Notes on a nanobody designed against a bacterial STAS/SEC14 domain-containing protein

The starting design is a 117-residue nanobody whose three CDR loops sit against a largely helical face of a bacterial STAS/SEC14 domain-containing protein. Every structure and outcome here is computed, and none comes from an assay. Numbering runs sequentially along each chain, without an antibody scheme.

Target: MSSVKPEFIDHNNKKIFYLNFSNMEKDIIPAFMEEAKQILSSNPPTSVLFLANVNKMSFDKVIVKNFVGFFKFTKTYTKRTAVIGLDTIKKMLYEAVLVLSGRGNENIRVFDGPNAEAKAKDWLTI

Starting design: EVQLVESGGGLVQPGGSLRLSCVGSGRIFRTGIMGWYRQAPGQEPEFLARIFPLDIVEYADSVKGRFTISRDLAKSTVYLQMDYLKPEDTAVYYCNAERPLRRERAWGQGTQVTVSS

Predicted starting complex, target first:
């Protein structure tokens, strides 16, 4: 049972909004997103450094559609976004999210491999 | 090499129906985003419909309710069912496949649809 919440963490004297979806079951994901939206609504536009971890996260058609809406919402607040935890199948779904949400890949980067989280945090805080 | 081949176009009366087929080859068909576009002379291609992994679909407002996209992965085929056709639907219809993260894109040769009395 996980009590993971969206939260700001410190890295290199900057704040990263950490969206830890890792191992998250699909029935919990919408509530996690709503909590994230509530936290974000008090932040200035174009001010937030996002780290999204989707490692071993559950997916289905409904969850993909939820991510489309979430990407549209978070666009307003985004300075940079790093995504980690995409396997081959999730990369195809991620492509769908980008196209359906109308977001280009500007200011969003995917990091792979065992050092992905560290690389992502460093890139976010340069 | 990737090839997309459209078929099923032709002449049809207003109010009629046509089903377009797009037979694809290669990995981009099975893993990519498949779509239908049309182009009238002298105009940019118009997006009509797309089908994503997990059979998530998107339609342009101009055709929503009249056109239906579907896919049969076993036959490597994407379909566009077009109902209640109007003279304004006259165009060359193109099938498209893409994997944006891989910067891969393919277009078919097009099939003519003419809606006329």
């Amino acid at each position: 049972m996980s009590s993971v919440k969206p939260e700001f963490i410190d890295h290199n004297n900057k704040k990263i909004f950490y969206l830890n979806f890792s191992n998250m079951e699909k029935d919990i994901i919408p509530a996690f997103m709503e909590e994230a939206k509530q936290i974000l609504s008090s932040n200035p536009p174009t001010s937030v450094l996002f780290l999204a971890n989707v490692n071993k996260m559950s997916f289905d058609k409904v969850i993909v559609k939820n991510f489309v809406g979430f990407f549209k919402f978070t666009k307003t607040y985004t300075k940079r976004t790093a995504v980690i935890g995409l396997d081959t199948i999730k990369k195809m779904l991620y492509e769908a999210v980008l196209v359906l949400s109308g977001r280009g890949n500007e200011n969003i980067r995917v990091f792979d491999g065992p050092n992905a989280e560290a690389k992502a945090k460093d890139w976010l805080t340069i | 090499e990737v090839q997309l081949v459209e078929s099923g176009g032709g002449l049809v009366q207003p109010g009629g129906s046509l089903r377009l087929s797009c037979v694809g080859s290669g990995r981009i068909f099975r893993t990519g985003i498949m779509g239908w576009y049309r182009q009238a002379p002298g105009q940019e291609p118009e997006f009509l419909a797309r089908i994503f992994p997990l059979d998530i679909v998107e339609y342009a407002d101009s055709v929503k309710g009249r056109f239906t996209i579907s896919r049969d992965l076993a036959k490597s085929t994407v379909y566009l069912q077009m109902d209640y056709l109007k003279p304004e639907d006259t165009a060359v219809y193109y099938c498209n496949a893409e994997r944006p993260l891989r910067r891969e894109r393919a277009w078919g040769q097009g099939t003519q649809v003419t809606v006329s009395s």

In the binder's CDR2, Phe52 lies on a hydrophobic patch formed by target Ala96, Val99 and Leu100, and Glu58 also meets target Leu100. Binder Leu54 rests against target Asp60, Lys61 and Leu93, and Ile56 against target Lys61 and Val64. From CDR1, Thr31 touches target Met92 and Ile33 touches target Val99. CDR3 gathers around target Glu95: Arg99 makes a salt bridge to it, Pro100 leans on it, and Leu101 adds a backbone hydrogen bond while also reaching target Tyr94. Below, residues belong to the binder unless marked as the target's.

Step 1 combines F52T, D55T, R99G and L101R. Put simply, these swaps are predicted to make the binder stick far less tightly. The variant cannot be placed on the target with confidence, so only the old contacts offer clues. Threonine lacks the ring that covers the hydrophobic patch, glycine cannot make the salt bridge, and arginine puts a charge where leucine meets target Tyr94. Asp55 only grazes target Lys61. Any of these changes could contribute, and none is kept.

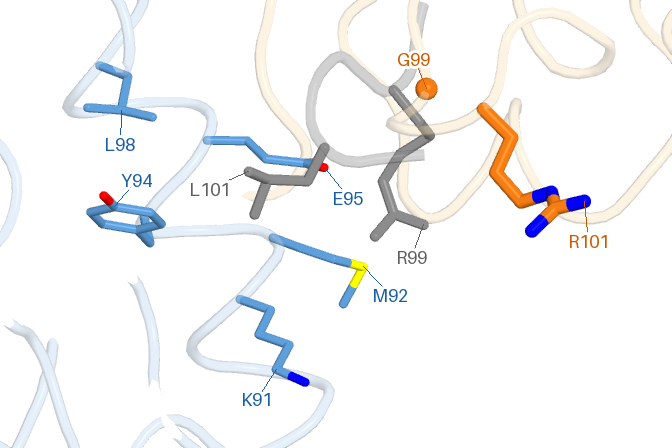
L101R and R99G laid onto the parent's pose near target Tyr94 and Glu95, with old side chains gray, new ones orange and target residues blue. Throughout, dashed lines are the polar contacts of just the one model drawn; some don't hold up in repeat predictions, and the text doesn't count them.

Step 2 makes F29I, E58D, E98N and E104I. The binder bearing them is expected to stick about as well as the parent sequence, meaning the best design so far. Positions 29, 98 and 104 have no lasting contact with the target before or after, and Asp58 meets target Leu100 as the glutamate does. Ile33 gains a contact with target Glu95, to no evident benefit. The parent stays.

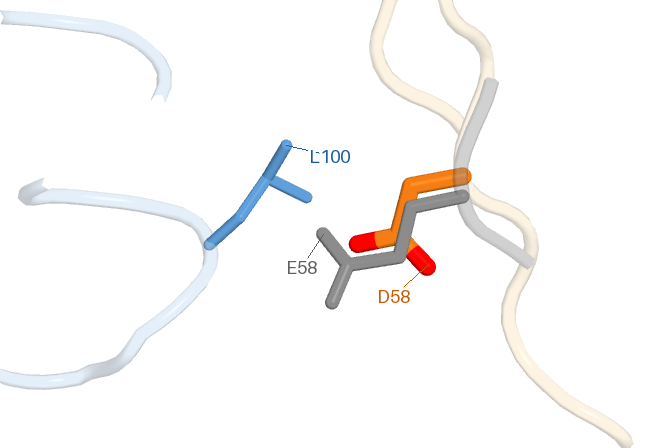
E58D, one of this step's swaps, beside target Leu100.

Step 3 takes E58D alone. In this model, it appears to leave the binder no better or worse at binding. Aspartate is one carbon shorter, carries the same charge and still reaches target Leu100. Ile33 again picks up target Glu95, and Arg50 settles against target Val99. The swap is not carried forward.

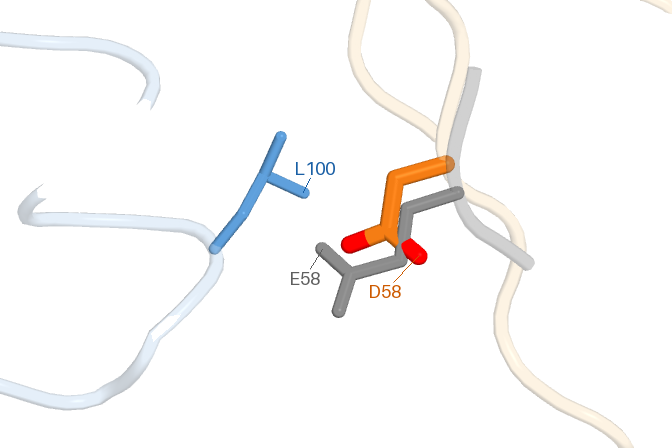
E58D beside target Leu100.

Step 4 is R99Y in CDR3. Put simply, the prediction is that it makes the binder stick less tightly. The arginine lies against target Glu95 and pairs with its negative charge, whereas the neutral tyrosine hardly reaches it. The loop's contacts shift: Pro100 trades target Glu95 for target Val99, Leu101 trades target Tyr94 for target Leu98, and Arg102 takes up the salt bridge. That substitute apparently does not make up for the original arrangement. Arg99 stays.

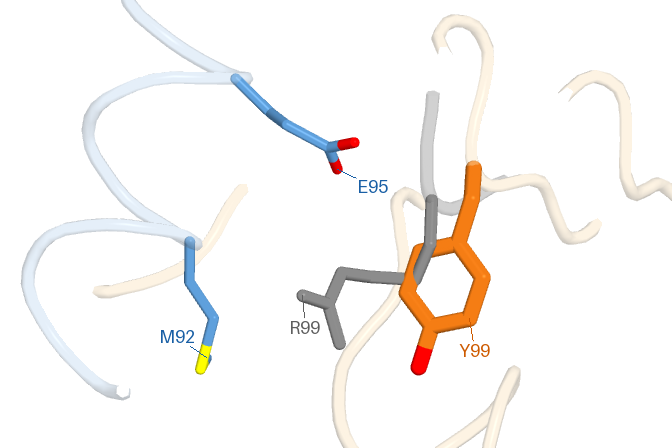
R99Y near target Met92 and Glu95.

Step 5 is I56F in CDR2. The binder bearing it is predicted to stick worse than the parent sequence. Phenylalanine meets target Lys61 and Val64, as isoleucine does. Elsewhere, Ile33, Arg50 and Leu101 gain contacts, but Arg99 loses its salt bridge to target Glu95. The larger ring may shift the binder enough to disturb that pairing. Ile56 stays.

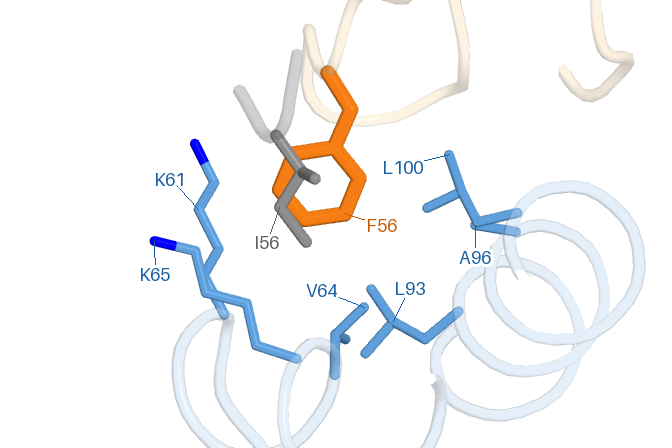
I56F among target residues including Lys61, Val64 and Leu93.

Step 6 is P53L, also in CDR2. In this model, the swap appears to leave the binder better at binding. Proline only brushes target Met92 and Leu93, while leucine extends farther from the backbone and nestles against both. Covering these hydrophobic side chains is a likely source of the gain. Ile33 also gains target Glu95, Arg50 gains target Val99 and Leu101 gains target Val110, although the first two of these contacts bring no benefit in step 3. P53L enters the parent sequence.

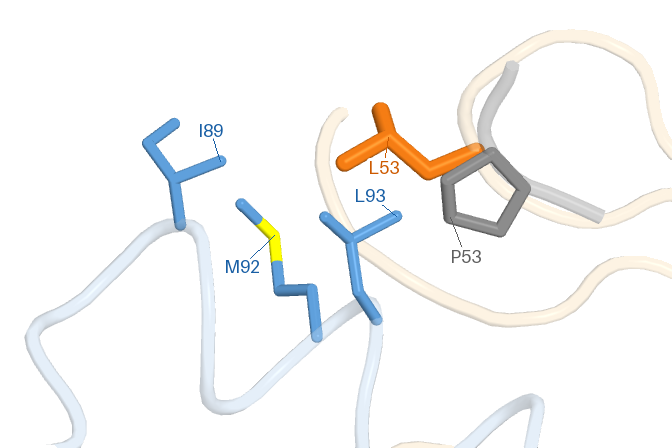
P53L beside target Ile89, Met92 and Leu93.

Step 7 is E58F. Put simply, it is expected to make the binder stick much less tightly. Both side chains touch target Leu100 and nothing else changes, so the contacts do not explain the drop. Since glutamate and aspartate are both tolerated, the position may prefer an acidic group or lack room for a ring. The swap is dropped.

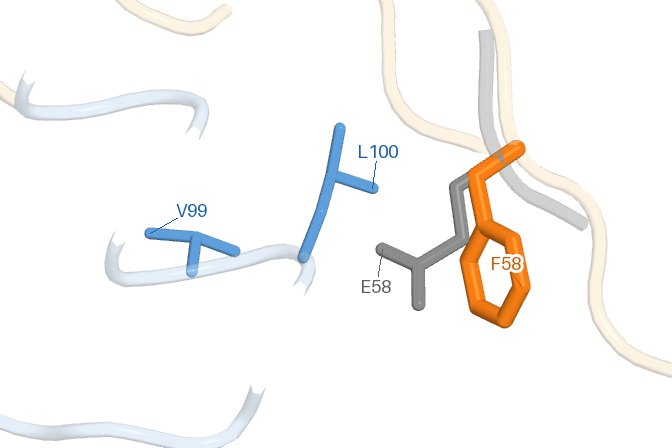
E58F near target Val99 and Leu100.

Step 8 is V57T. The binder bearing it sticks, by prediction, about as well as the parent sequence. Although this CDR2 position lies between two interface residues, neither valine nor the similarly sized, more polar threonine holds a contact with the target. Val57 stays.

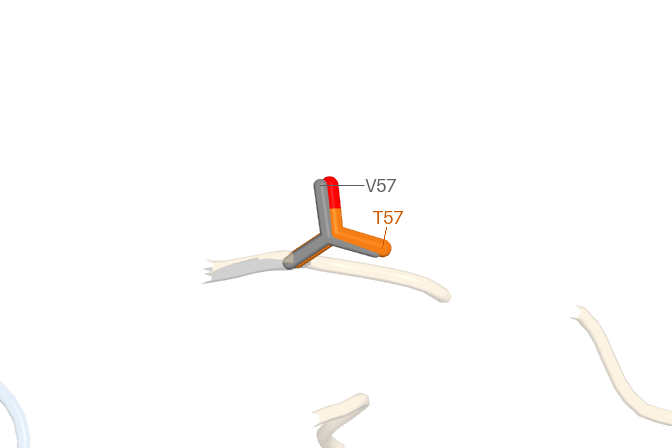
V57T, with no target residue close enough to draw.

Step 9 is P100E in CDR3. In this model, it appears to leave the binder worse at binding. Glutamate keeps the contact with target Glu95 and adds a backbone hydrogen bond to it, but also brings two negative charges together, which may be the cost. Meanwhile, Ile33 comes away from target Glu95, and Leu54 loses both its packing and a backbone hydrogen bond with target Lys61. Pro100 stays.

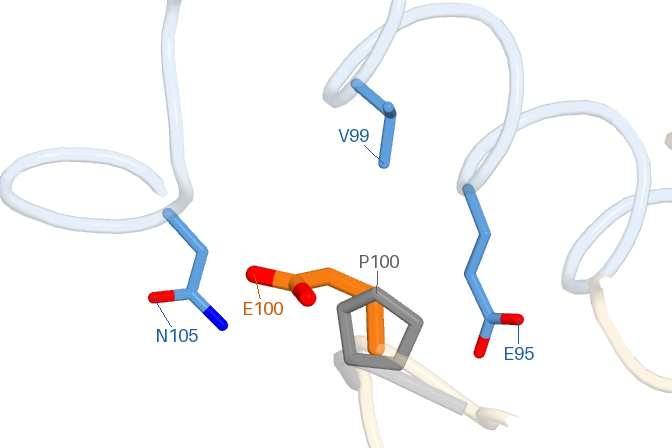
P100E near target Glu95, Val99 and Asn105.

Step 10 is E98L. Put simply, the binder is predicted to stick much as before. Neither the acidic nor the hydrophobic side chain steadily engages the target from this CDR3 position. Leu54 loses its backbone hydrogen bond to target Lys61, which suggests that this bond alone matters little. The parent is unchanged.

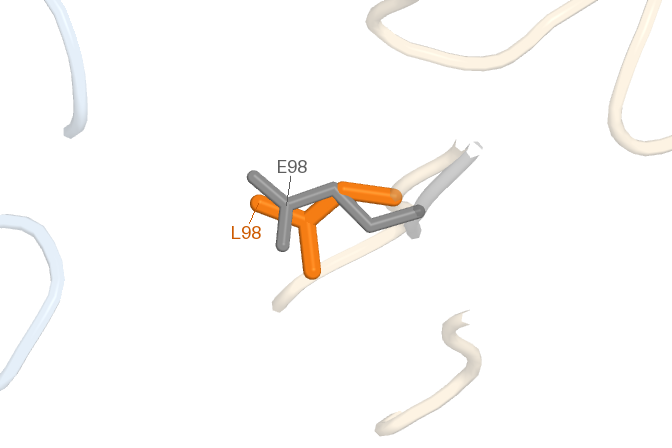
E98L, with no target residue near enough to show.

Step 11 combines M34I, E58D, E98L and R102L. The binder bearing them is predicted to stick better than the parent sequence. The contacts do not show why: Asp58 keeps target Leu100, positions 34 and 98 remain off the interface, and Leu102 only skims target Glu95, as the arginine does. E58D and E98L are each neutral alone in earlier steps, so the gain may come from M34I in CDR1, R102L in CDR3 or the combination. All four join P53L in the parent sequence.

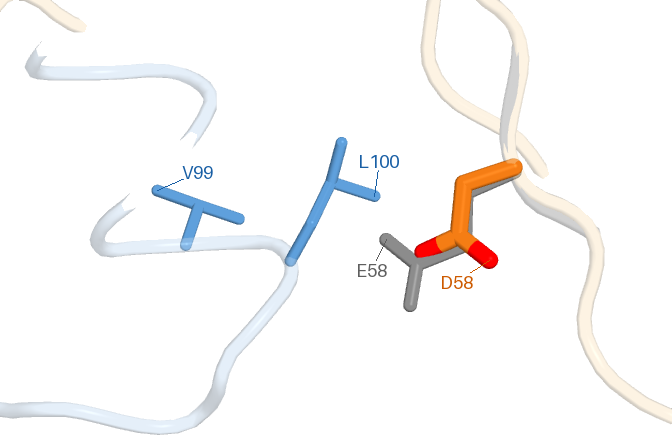
E58D near target Val99 and Leu100.

Step 12 rewrites part of CDR3 with R99Y, P100F, L101T and L102V. In this model, the set appears to leave the binder far worse at binding. Tyr99 and Val102 have no stable hold on the target, and the salt bridge is gone, though Phe100 still touches target Glu95. In the parent, Leu101 reaches target Lys91, Tyr94, Glu95 and Val110. The smaller threonine keeps only target Lys91 and loses the backbone hydrogen bond. Ile33 also parts from target Glu95 and Val99. The loop's reduced grip probably explains the drop, but the blame cannot be divided among the swaps. None is kept.

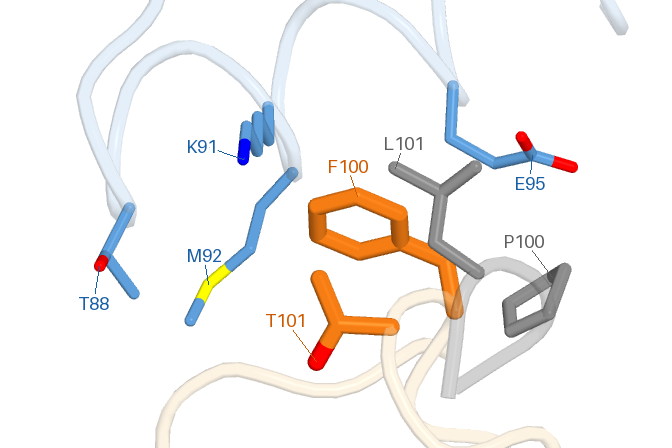
L101T and P100F near target Lys91, Met92 and Glu95, with the old binder laid onto the new pose.

Step 13 changes CDR2 with R50N, L53Y, L54R and D55F. Put simply, these swaps make the modelled binding far weaker. Tyr53 keeps target Met92 and Leu93 and adds target Ile89, while Phe55 settles on target Lys61. However, Asn50 scarcely reaches target Val99, and Arg54 gives up the leucine's contacts with target Asp60, Lys61 and Leu93. Ile56 also loses target Lys61, and Leu101 loses target Lys91. A positive charge at 54 may sit poorly beside target Lys61, though that swap is not tested alone. The parent stays.

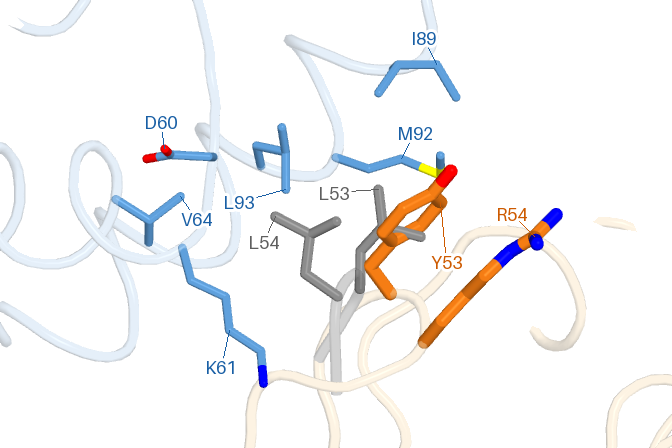
L53Y and L54R near target Asp60, Lys61, Ile89, Met92 and Leu93.

Step 14 makes T31I, R50E, D55E and I56K. The binder bearing them is expected to stick far worse than the parent sequence. No reliable bound arrangement emerges, so the new contacts are unknown. Lys56 would put a positive charge by target Lys61 and hydrophobic Val64, and Glu50 reverses the charge of a side chain that lies on target Val99. Ile31 near target Met92 and Glu55 near target Lys61 look milder, but their effects cannot be separated. The set is dropped.

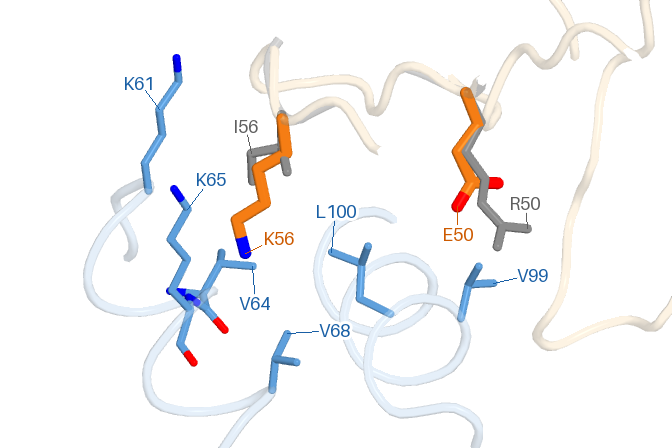
I56K and R50E laid onto the parent's pose near target Lys61, Val64, Val99 and Leu100.

Step 15 is P100V. In this model, it appears to leave the binder no better or worse at binding. Valine keeps target Glu95, adds a backbone hydrogen bond to it and reaches target Asn105. The proline ring therefore seems dispensable, and the cost of P100E more likely reflects glutamate's charge or length. The parent keeps Pro100.

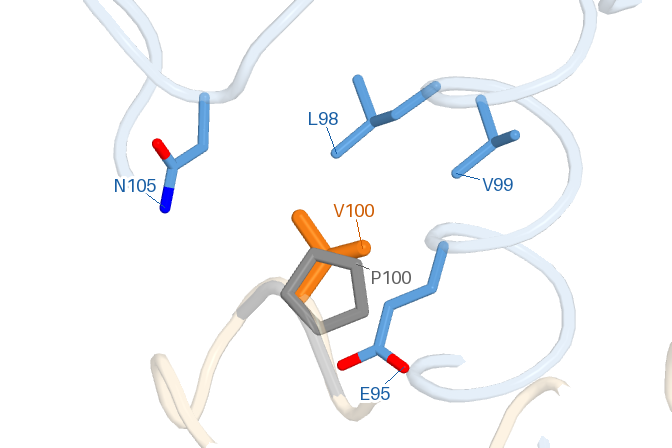
P100V near target Glu95, Leu98, Val99 and Asn105.

The best design is the one from step 11, carrying M34I, P53L, E58D, E98L and R102L. It is predicted to bind far better than the start, with moderate confidence in the modelled interface.

Final design: EVQLVESGGGLVQPGGSLRLSCVGSGRIFRTGIIGWYRQAPGQEPEFLARIFLLDIVDYADSVKGRFTISRDLAKSTVYLQMDYLKPEDTAVYYCNALRPLLRERAWGQGTQVTVSS

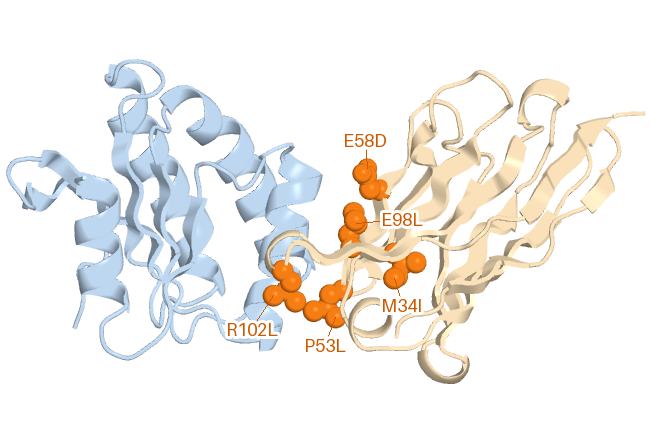
The whole final complex, with the target pale blue, the binder pale orange and the side chains that differ from the start as orange spheres.

The predictions favor a hydrophobic CDR2 against this target: Phe52 over target Ala96, Val99 and Leu100, Leu53 on target Met92 and Leu93, and aliphatic Leu54 and Ile56 beside target Lys61. Leu53 is the only gain traced to a single swap, while the case for Phe52 and Leu54 rests on contacts and grouped swaps. Thr31, Ile33 and Arg50 add supporting contacts. In CDR3, the predictions favor Arg99 paired with target Glu95, a compact nonpolar proline or valine at 100, and Leu101 reaching target Tyr94 and Val110. Position 58 accepts either acidic residue. They disfavor phenylalanine at 56 or 58, tyrosine at 99, glutamate at 100, and sets of swaps that put charges in place of the hydrophobic side chains at 54, 56 or 101.